The binder covers a surface made of a helix, the loop that follows it and the neighbouring strands. The helix presents a tryptophan among charged side chains, the loop carries an arginine and a glutamate close together, and the strands offer backbone for hydrogen bonding. This surface belongs to a RelE/StbE family mRNA interferase toxin from a type II toxin-antitoxin system of Nitrospirota.

Target sequence: MLNDLAKIEKAMAQRLLDKTKWLASNVENLRHEPISPDLPGLSKYAVGEWRIFYSIDREERLVDVHLVAHCADVKK

Starting antibody Fv: VH: EVQLVQSGAEVKKPGESLKISCKGSGYDDDSGYIGWVRQMPGKGLEWMGDINPYSSQIYYSEKFKVQVTISADKSISTAYLQWSSLKASDTAMYYCAREDGNVDGTFGYWGQGTLVTVSS VL: DIVMTQTPLSLSVTPGQPASISCRSSQSLPDSNAPFGFHWYLQKPGQSPQLLIYEASYRYEGVPDRFSGSGSGTDFTLKISRVEAEDVGVYYCMQGFQDSFTFGQGTKVEIK

A model of the two together, with the target as the first chain:
């Protein structure tokens, strides 16, 4: 994740990091929107045109961030 | 561009059923929730619930969850709000609204409203 | 459910003067004073609501820069630096902190 953020404009990268921290701190209280009906264990959160892709380990109550990408790069 | 077009105004009697619709266009698979918002005459906005047509996930306000049914048919890009037995207190404007894909938890797009009048 | 309380409920403003609307939630998310679940909407007379400010401080597309938002935790503020005639309507805060959403009661803004 840190390498992905290094390629992004500083203000947006900070916003993505802040949202990731918020997501991890509040995992049990938030809605988790799946990427698709076929991938129920994999979720996304939007920050402007960027997406945070993650999964939840409900036994450990952990968020595992897999990817941060621009929405244009993931619509295929 | 995103558009939400709702079904026309309804005049009903207490005890009758009703299903109103919200047809969307101009968005893709990245679309989020479609919600229903009630506005009673002269009153504020009340979130009733919403549905994600791709995941089939539905959330209801506690106030409304036993009063209405929310559903969708993604093949025709349409969400529905349904009552099995209307009451006079259901008289209100009902808006549908769609989540903006760039801002989670917000309603960036709104339908024109469906006025439902329930009277003897 | 989280209760959103707006003050004032009605506001009459001389054109060109500032306006300020407050919204307080009954609770915030744990470990967070971040504003990510807090939004403002405007309903102009005879129109559907429209999104105005998202995540407490970001103007939605097309919203003039005389609108600004701030706050975190339980206390949030919308400011209009110079009220214009087109700004009349009812302003609603909304929380999306959890899996249910709640609007405030609304603040009616009028020109006097």
């Amino acid at each position: 994740m840190l390498n992905d953020l290094a390629k992004i404009e500083k203000a947006m990268a900070q916003r993505l990091l802040d949202k990731t921290k918020w997501l991890a701190s509040n995992v049990e209280n938030l809605r988790h929107e799946p990427i698709s009906p076929d991938l129920p264990g994999l979720s996304k959160y939007a920050v402007g045109e960027w997406r945070i892709f993650y999964s939840i380990d409900r036994e450990e109550r952990l968020v595992d961030v897999h990817l941060v990408a621009h929405c244009a790069d993931v619509k295929k | 561009e995103v558009q939400l077009v709702q079904s026309g105004a309804e005049v009903k009697k207490p005890g009758e059923s009703l299903k109103i619709s919200c047809k969307g266009s101009g968005y893709d698979d990245d679309s989020g929730y479609i919600g229903w918002v009630r506005q009673m005459p002269g009153k504020g906005l009340e979130w009733m619930g919403d549905i994600n047509p791709y995941s089939s996930q539905i959330y209801y306000s506690e106030k409304f969850k036993v009063q209405v049914t929310i559903s969708a048919d993604k093949s025709i890009s349409t969400a529905y709000l349904q009552w099995s037995s209307l009451k006079a207190s259901d008289t209100a404007m009902y808006y549908c609204a769609r989540e903006d894909g760039n801002v989670d938890g917000t309603f960036g797009y709104w339908g024109q409203g469906t006025l439902v009048t329930v009277s003897s | 459910d989280i209760v959103m309380t707006q003050t004032p409920l009605s506001l009459s403003v001389t054109p060109g003067q500032p306006a300020s609307i407050s919204c307080r939630s009954s609770q915030s998310l744990p470990d967070s004073n971040a504003p990510f679940g807090f939004h403002w909407y405007l309903q102009k007379p005879g129109q559907s609501p429209q999104l105005l400010i998202y995540e407490a401080s970001y103007r939605y597309e097309g919203v003039p820069d005389r609108f600004s938002g701030s706050g975190s935790g339980t206390d949030f503020t919308l400011k209009i630096s110079r009220v214009e005639a087109e700004d009349v309507g009812v302003y609603y805060c909304m929380q999306g902190f959890q899996d249910s959403f709640t609007f405030g009661q609304g603040t009616k803004v009028e020109i006097k």

Binder residues carry H: for the heavy chain or L: for the light chain, and target residues have no prefix. Numbering runs sequentially along each chain and follows no antibody scheme. Every structure and outcome here comes from computational prediction, not from an assay.

At the start, the light chain lies along the helix, with L:Phe36 against Asp18, Lys19 and Trp22. CDR-H3 reaches the stretch from Tyr45 to Arg51. Both chains surround Arg31, which forms a salt bridge with H:Asp50.

## Mutant 1

With histidine in place of H:Tyr33 and leucine in place of L:Phe101, predicted binding is unchanged. The tyrosine rests against Glu33, whereas the histidine hydrogen bonds to it, as H:Tyr59 now does too. H:Glu99 is no longer close to the like charge of Glu33. However, leucine gives up the phenylalanine's packing against Arg31, and H:Ser55 loses its contact with Pro34. Gains and losses may cancel, and the starting design remains the incumbent.

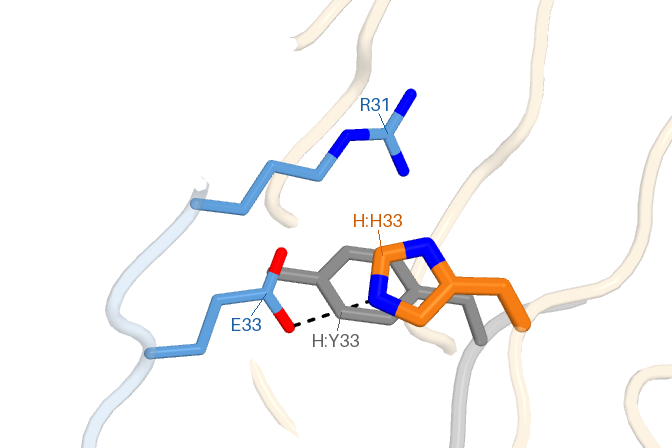
Histidine in place of H:Tyr33 near Arg31 and Glu33, with the old side chain gray, the new one orange and target residues blue. Dashes in these pictures mark polar contacts in a single prediction; the description keeps to bonds found in a majority of the models.

## Mutant 2

Arginine in place of H:Glu99, together with glutamine in place of L:Phe101, reduces predicted binding. Reversing a negative charge beside Glu33 looks attractive, but the ring that lies against Arg31 is removed at the same time. The mutant has no reliable modelled pose, so neither mutation can be singled out.

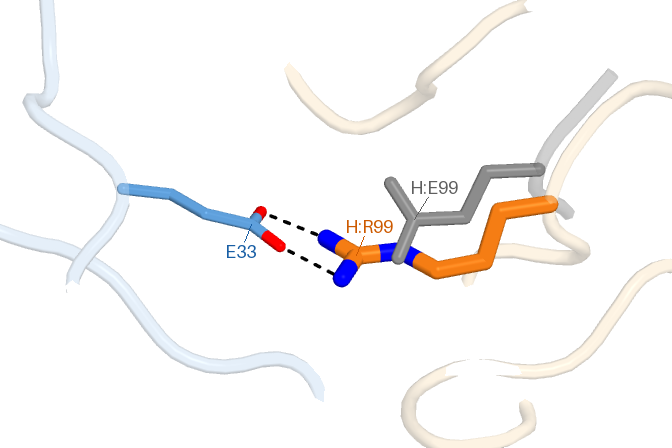
Arginine in place of H:Glu99, shown with Glu33.

## Mutant 3

Tyrosine in place of L:Phe101 leaves predicted binding about the same. The ring still lies against Arg31 and adds a hydrogen bond to it. That bond may only repay the cost of taking the hydroxyl out of water, and the mutation is not kept.

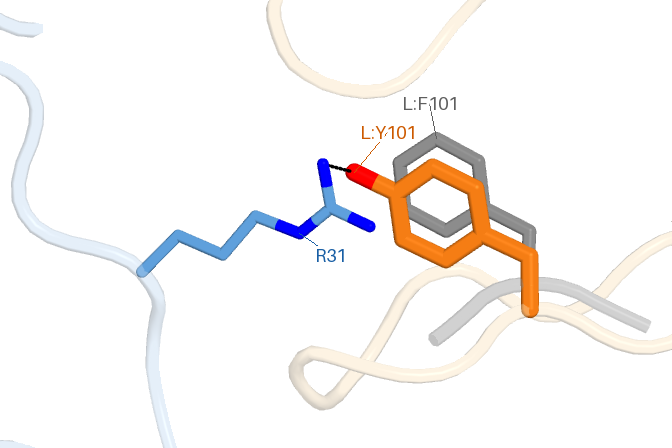
Tyrosine in place of L:Phe101, beside Arg31.

## Mutant 4

This mutant has leucine in place of H:Asp104 and leucine in place of L:Phe101, and predicted binding is reduced. In the incumbent, the aspartate forms a salt bridge with Lys19, hydrogen bonds to the Ala46 backbone and fits against Tyr45 and Ala46. A leucine side chain can make neither polar interaction, although the new pose is uncertain. Since L:Leu101 is tolerated in mutant 1, suspicion falls on the heavy-chain mutation.

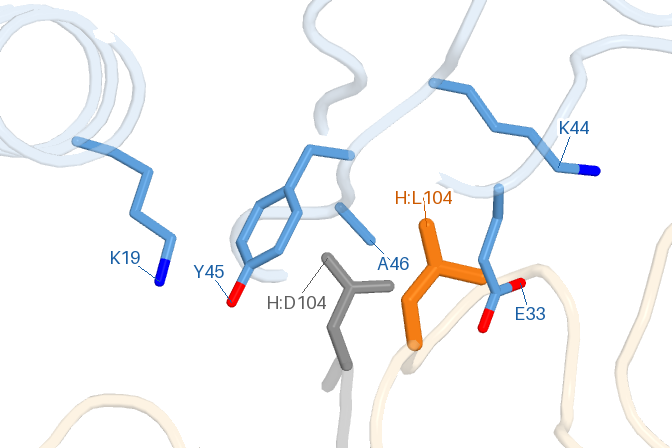
Leucine in place of H:Asp104, among Lys19, Glu33, Lys44, Tyr45 and Ala46.

## Mutant 5

Serine in place of H:Asp104, on its own, reduces predicted binding. The new contacts cannot be assigned with confidence, but the loss traces to this position. Serine is small and polar yet uncharged, which suggests that the charge facing Lys19 matters despite the nearby Glu33.

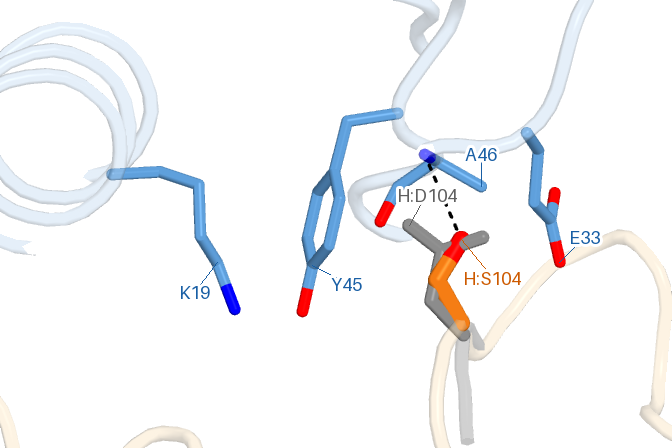
Serine in place of H:Asp104, with Lys19, Glu33, Tyr45 and Ala46.

## Mutant 6

With threonine in place of H:Asn102 and tyrosine in place of L:Asp31, predicted binding is reduced. The asparagine pairs backbone to backbone with Gly48 and hydrogen bonds to Arg51, while L:Asp31 only grazes Ser25. A branched threonine may disturb those bonds, but no dependable pose is available to separate the two effects.

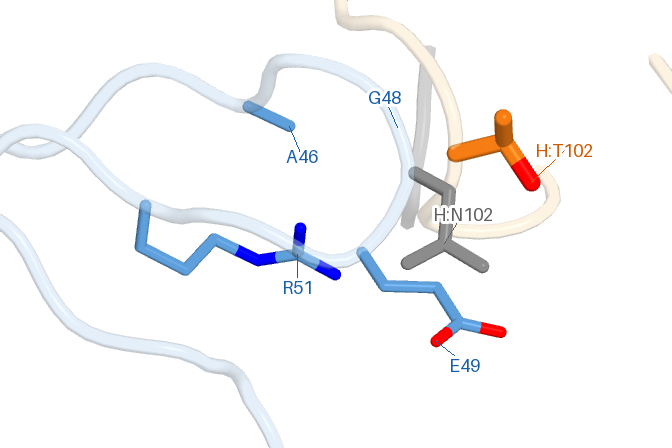
Threonine in place of H:Asn102, near Ala46, Gly48, Glu49 and Arg51.

## Mutant 7

Threonine in place of H:Asp104 and leucine in place of L:Pro30 together reduce predicted binding. The proline makes only glancing contact with Asn26 and Asn29, and the mutant's placement is unresolved. Losing the charge opposite Lys19 could be explanation enough, so little is learned about the leucine.

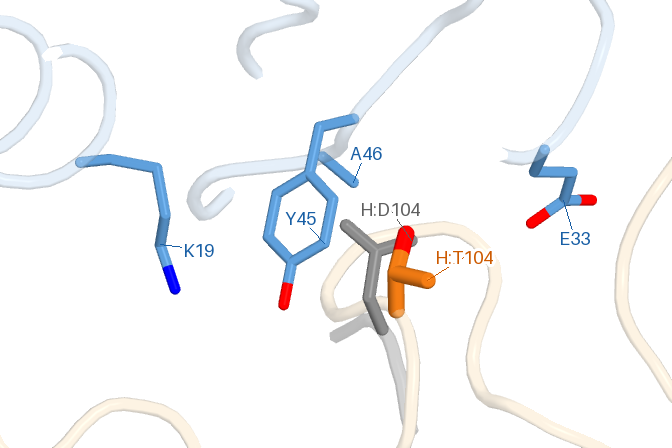
Threonine in place of H:Asp104, with Lys19, Glu33, Tyr45 and Ala46.

## Mutant 8

Phenylalanine in place of H:Tyr59 comes with leucine in place of H:Gly101. Predicted binding is reduced. Phenylalanine preserves the ring that meets Arg31, whereas leucine adds bulk where the glycine backbone hydrogen bonds to Arg51. The loop may need glycine's compactness or flexibility, though the modelled complex is too uncertain to show this.

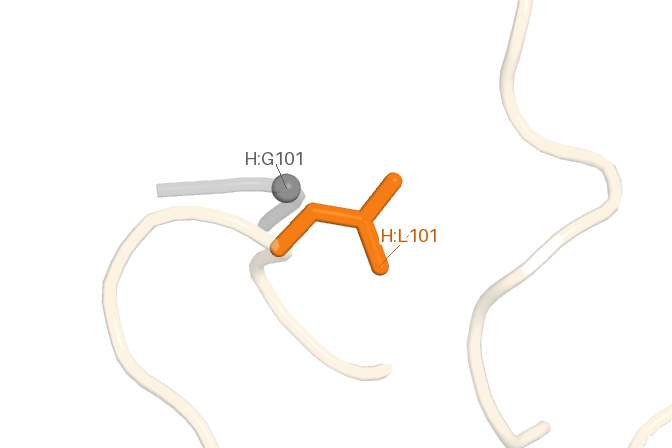
Leucine in place of H:Gly101, with no target residue near enough to draw.

## Mutant 9

With methionine in place of H:Ser55 and tryptophan in place of L:Glu55, predicted binding is greatly reduced. The serine sits against Pro34, and the glutamate forms salt bridges with Arg15 and Lys19. No trustworthy pose emerges. A bulky neutral ring cannot replace those charge pairs, which is a plausible cause, although methionine may contribute.

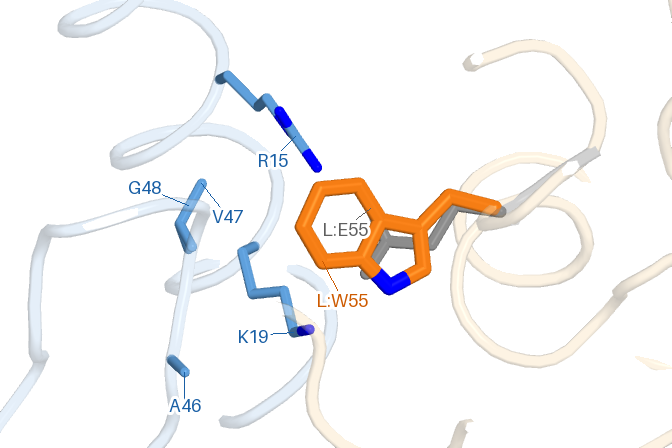
Tryptophan in place of L:Glu55, laid onto the incumbent's pose near Arg15, Lys19, Ala46, Val47 and Gly48.

## Mutant 10

Valine in place of H:Tyr54, combined with tyrosine in place of H:Asp104, reduces predicted binding. The first mutation removes the ring resting on Pro37, and the second removes the carboxylate paired with Lys19. The new contacts are uncertain, but the outcome fits the earlier replacements of H:Asp104.

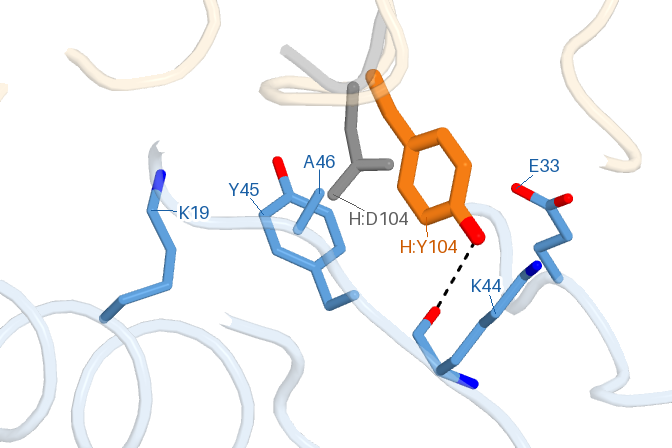
Tyrosine in place of H:Asp104, among Lys19, Glu33, Lys44, Tyr45 and Ala46.

## Mutant 11

The mutations are methionine in place of H:Tyr59 and phenylalanine in place of L:Tyr58, and predicted binding is sharply reduced. In the incumbent, these tyrosines lie against Arg31 and Arg15, respectively. Tyrosine suits arginine because it offers both a flat face and a polar hydroxyl. Without a credible pose, however, the contacts do not explain the size of the loss.

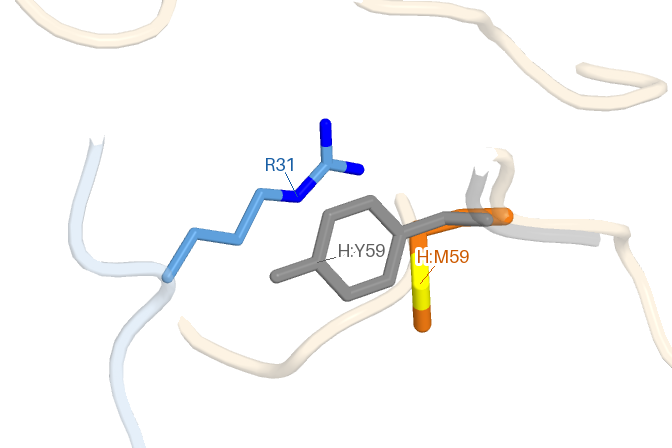
Methionine in place of H:Tyr59, beside Arg31.

## Mutant 12

Histidine in place of H:Tyr33 and asparagine in place of H:Glu99 leave predicted binding unchanged. Histidine sits against Glu33 as tyrosine does. Asparagine removes the like charge but makes no lasting target contact, and H:Tyr54 loses its packing with Pro37. Relieving the repulsion seems insufficient here, and the starting design is still the incumbent.

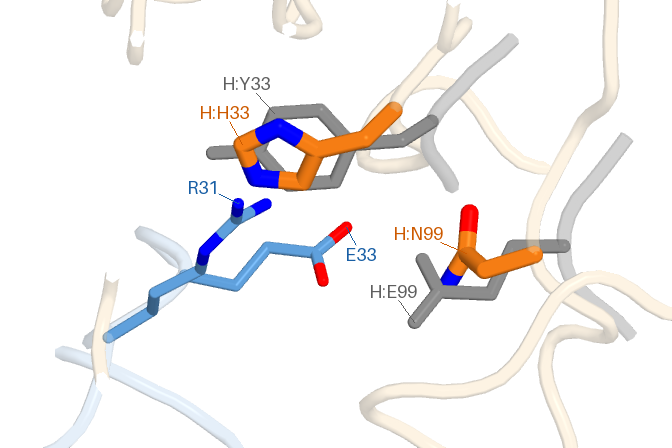
Histidine in place of H:Tyr33 and asparagine in place of H:Glu99, with Arg31 and Glu33.

## Mutant 13

With arginine in place of H:Tyr33 and isoleucine in place of L:Ser32, predicted binding is improved. Arginine keeps the packing against Glu33 and adds a salt bridge, although it comes near the like charge of Arg31. H:Glu99 is no longer close to Glu33. On the helix, isoleucine leans on Lys21, whereas serine only brushes Trp22 and Asn26. Either mutation could supply the gain, and both pass into the new incumbent.

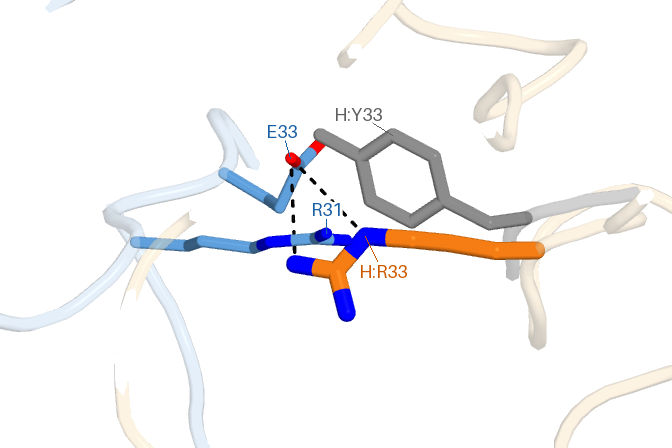
Arginine in place of H:Tyr33, with Arg31 and Glu33.

## Mutant 14

Serine in place of H:Asp104 and serine in place of L:Asp99 reduce predicted binding relative to the new incumbent. L:Ser99 retains the backbone hydrogen bond to Arg31. H:Ser104 still meets Tyr45 and bonds to the Ala46 backbone, but loses the Lys19 salt bridge and the packing against Ala46. Taken with mutant 5, this suggests that the hydrogen bond cannot stand in for the charge pair.

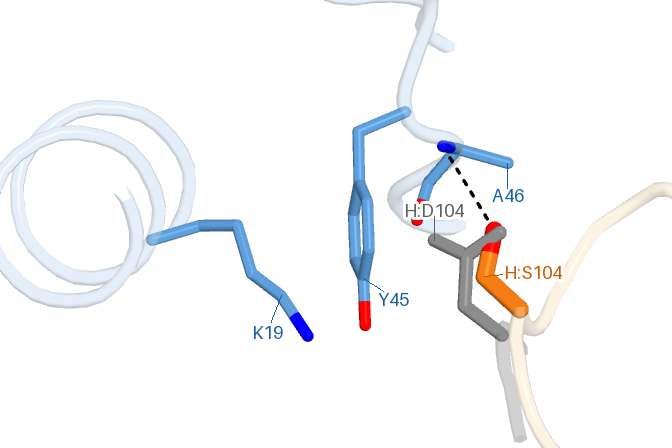
Serine in place of H:Asp104, near Lys19, Tyr45 and Ala46.

## Mutant 15

Glycine in place of L:Pro30, on its own, improves predicted binding. The incumbent's proline rests against Asn26, while glycine only skims Trp22. Elsewhere, H:Ser31 gains a hydrogen bond to Lys44. The local contacts do not explain the gain, though a freer backbone may let CDR-L1 settle better. This mutant becomes the incumbent.

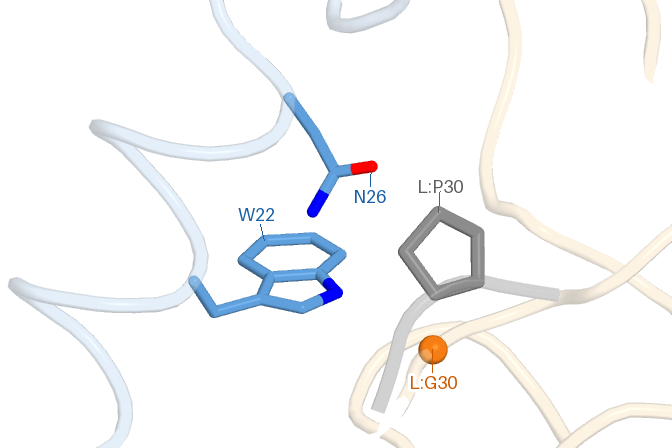
Glycine in place of L:Pro30, with Trp22 and Asn26.

## Mutant 16

Threonine in place of H:Ser55 comes with alanine in place of L:Gly37. Predicted binding is improved. Threonine, like the incumbent's serine, hardly reaches Pro34 and Pro37, whereas alanine turns a marginal contact with Trp22 into packing. The backbones of L:Leu29 and L:Gly30 now hydrogen bond to Trp22, and that of L:Gly30 also to Asn26, while the bond from H:Ser31 to Lys44 disappears. A closer fit along the helix is the likely reason, but neither mutation is tested alone. Both are kept.

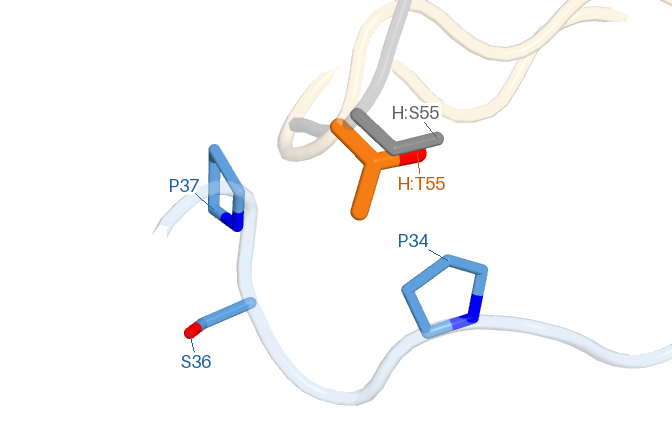
Threonine in place of H:Ser55, near Pro34, Ser36 and Pro37.

## The resulting design

Mutant 16 is the best design overall, differing from the start by H:Arg33, H:Thr55, L:Gly30, L:Ile32 and L:Ala37. Its predicted binding is greatly improved over the starting design, and its interface is modelled with moderate confidence.

Final sequence: VH: EVQLVQSGAEVKKPGESLKISCKGSGYDDDSGRIGWVRQMPGKGLEWMGDINPYTSQIYYSEKFKVQVTISADKSISTAYLQWSSLKASDTAMYYCAREDGNVDGTFGYWGQGTLVTVSS VL: DIVMTQTPLSLSVTPGQPASISCRSSQSLGDINAPFAFHWYLQKPGQSPQLLIYEASYRYEGVPDRFSGSGSGTDFTLKISRVEAEDVGVYYCMQGFQDSFTFGQGTKVEIK

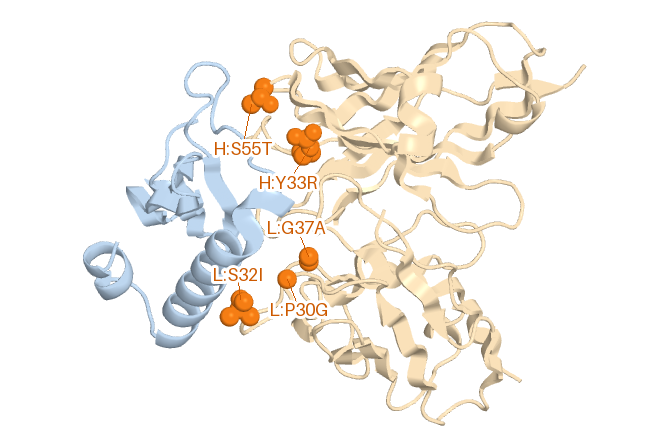
The whole final complex, with the target pale blue, the binder pale orange and the side chains that differ from the start as orange spheres.

## What this target wants

Where the helix meets the strands, the predictions favor aspartate at H:104, pairing with Lys19 and bonding to the Ala46 backbone. Every mutant that replaces it fares worse, although only serine is tested alone. They also favor keeping H:Gly101 and H:Asn102, which between them engage Gly48 and Arg51, on evidence from paired mutations.

At the target's loop, the favored design matches charges, with H:Arg33 opposite Glu33 and H:Asp50 opposite Arg31. Aromatic rings at H:59 and L:101 flank Arg31, and phenylalanine and tyrosine serve about equally at L:101.

Along the helix, the predictions favor a flexible glycine at L:30, accompanied in the best design by nonpolar side chains: L:Ile32 against Ser25, and L:Phe36, L:Ala37 and L:Phe97 around Trp22. The acidic L:Glu55 and aromatic L:Tyr58 meet Arg15.

The predictions argue against neutralizing the acids that face Arg15 and Lys19 and, less directly, against adding bulk at H:101 or replacing the tyrosines beside the target's arginines. An extra hydrogen bond or one less repulsion does not necessarily improve predicted binding.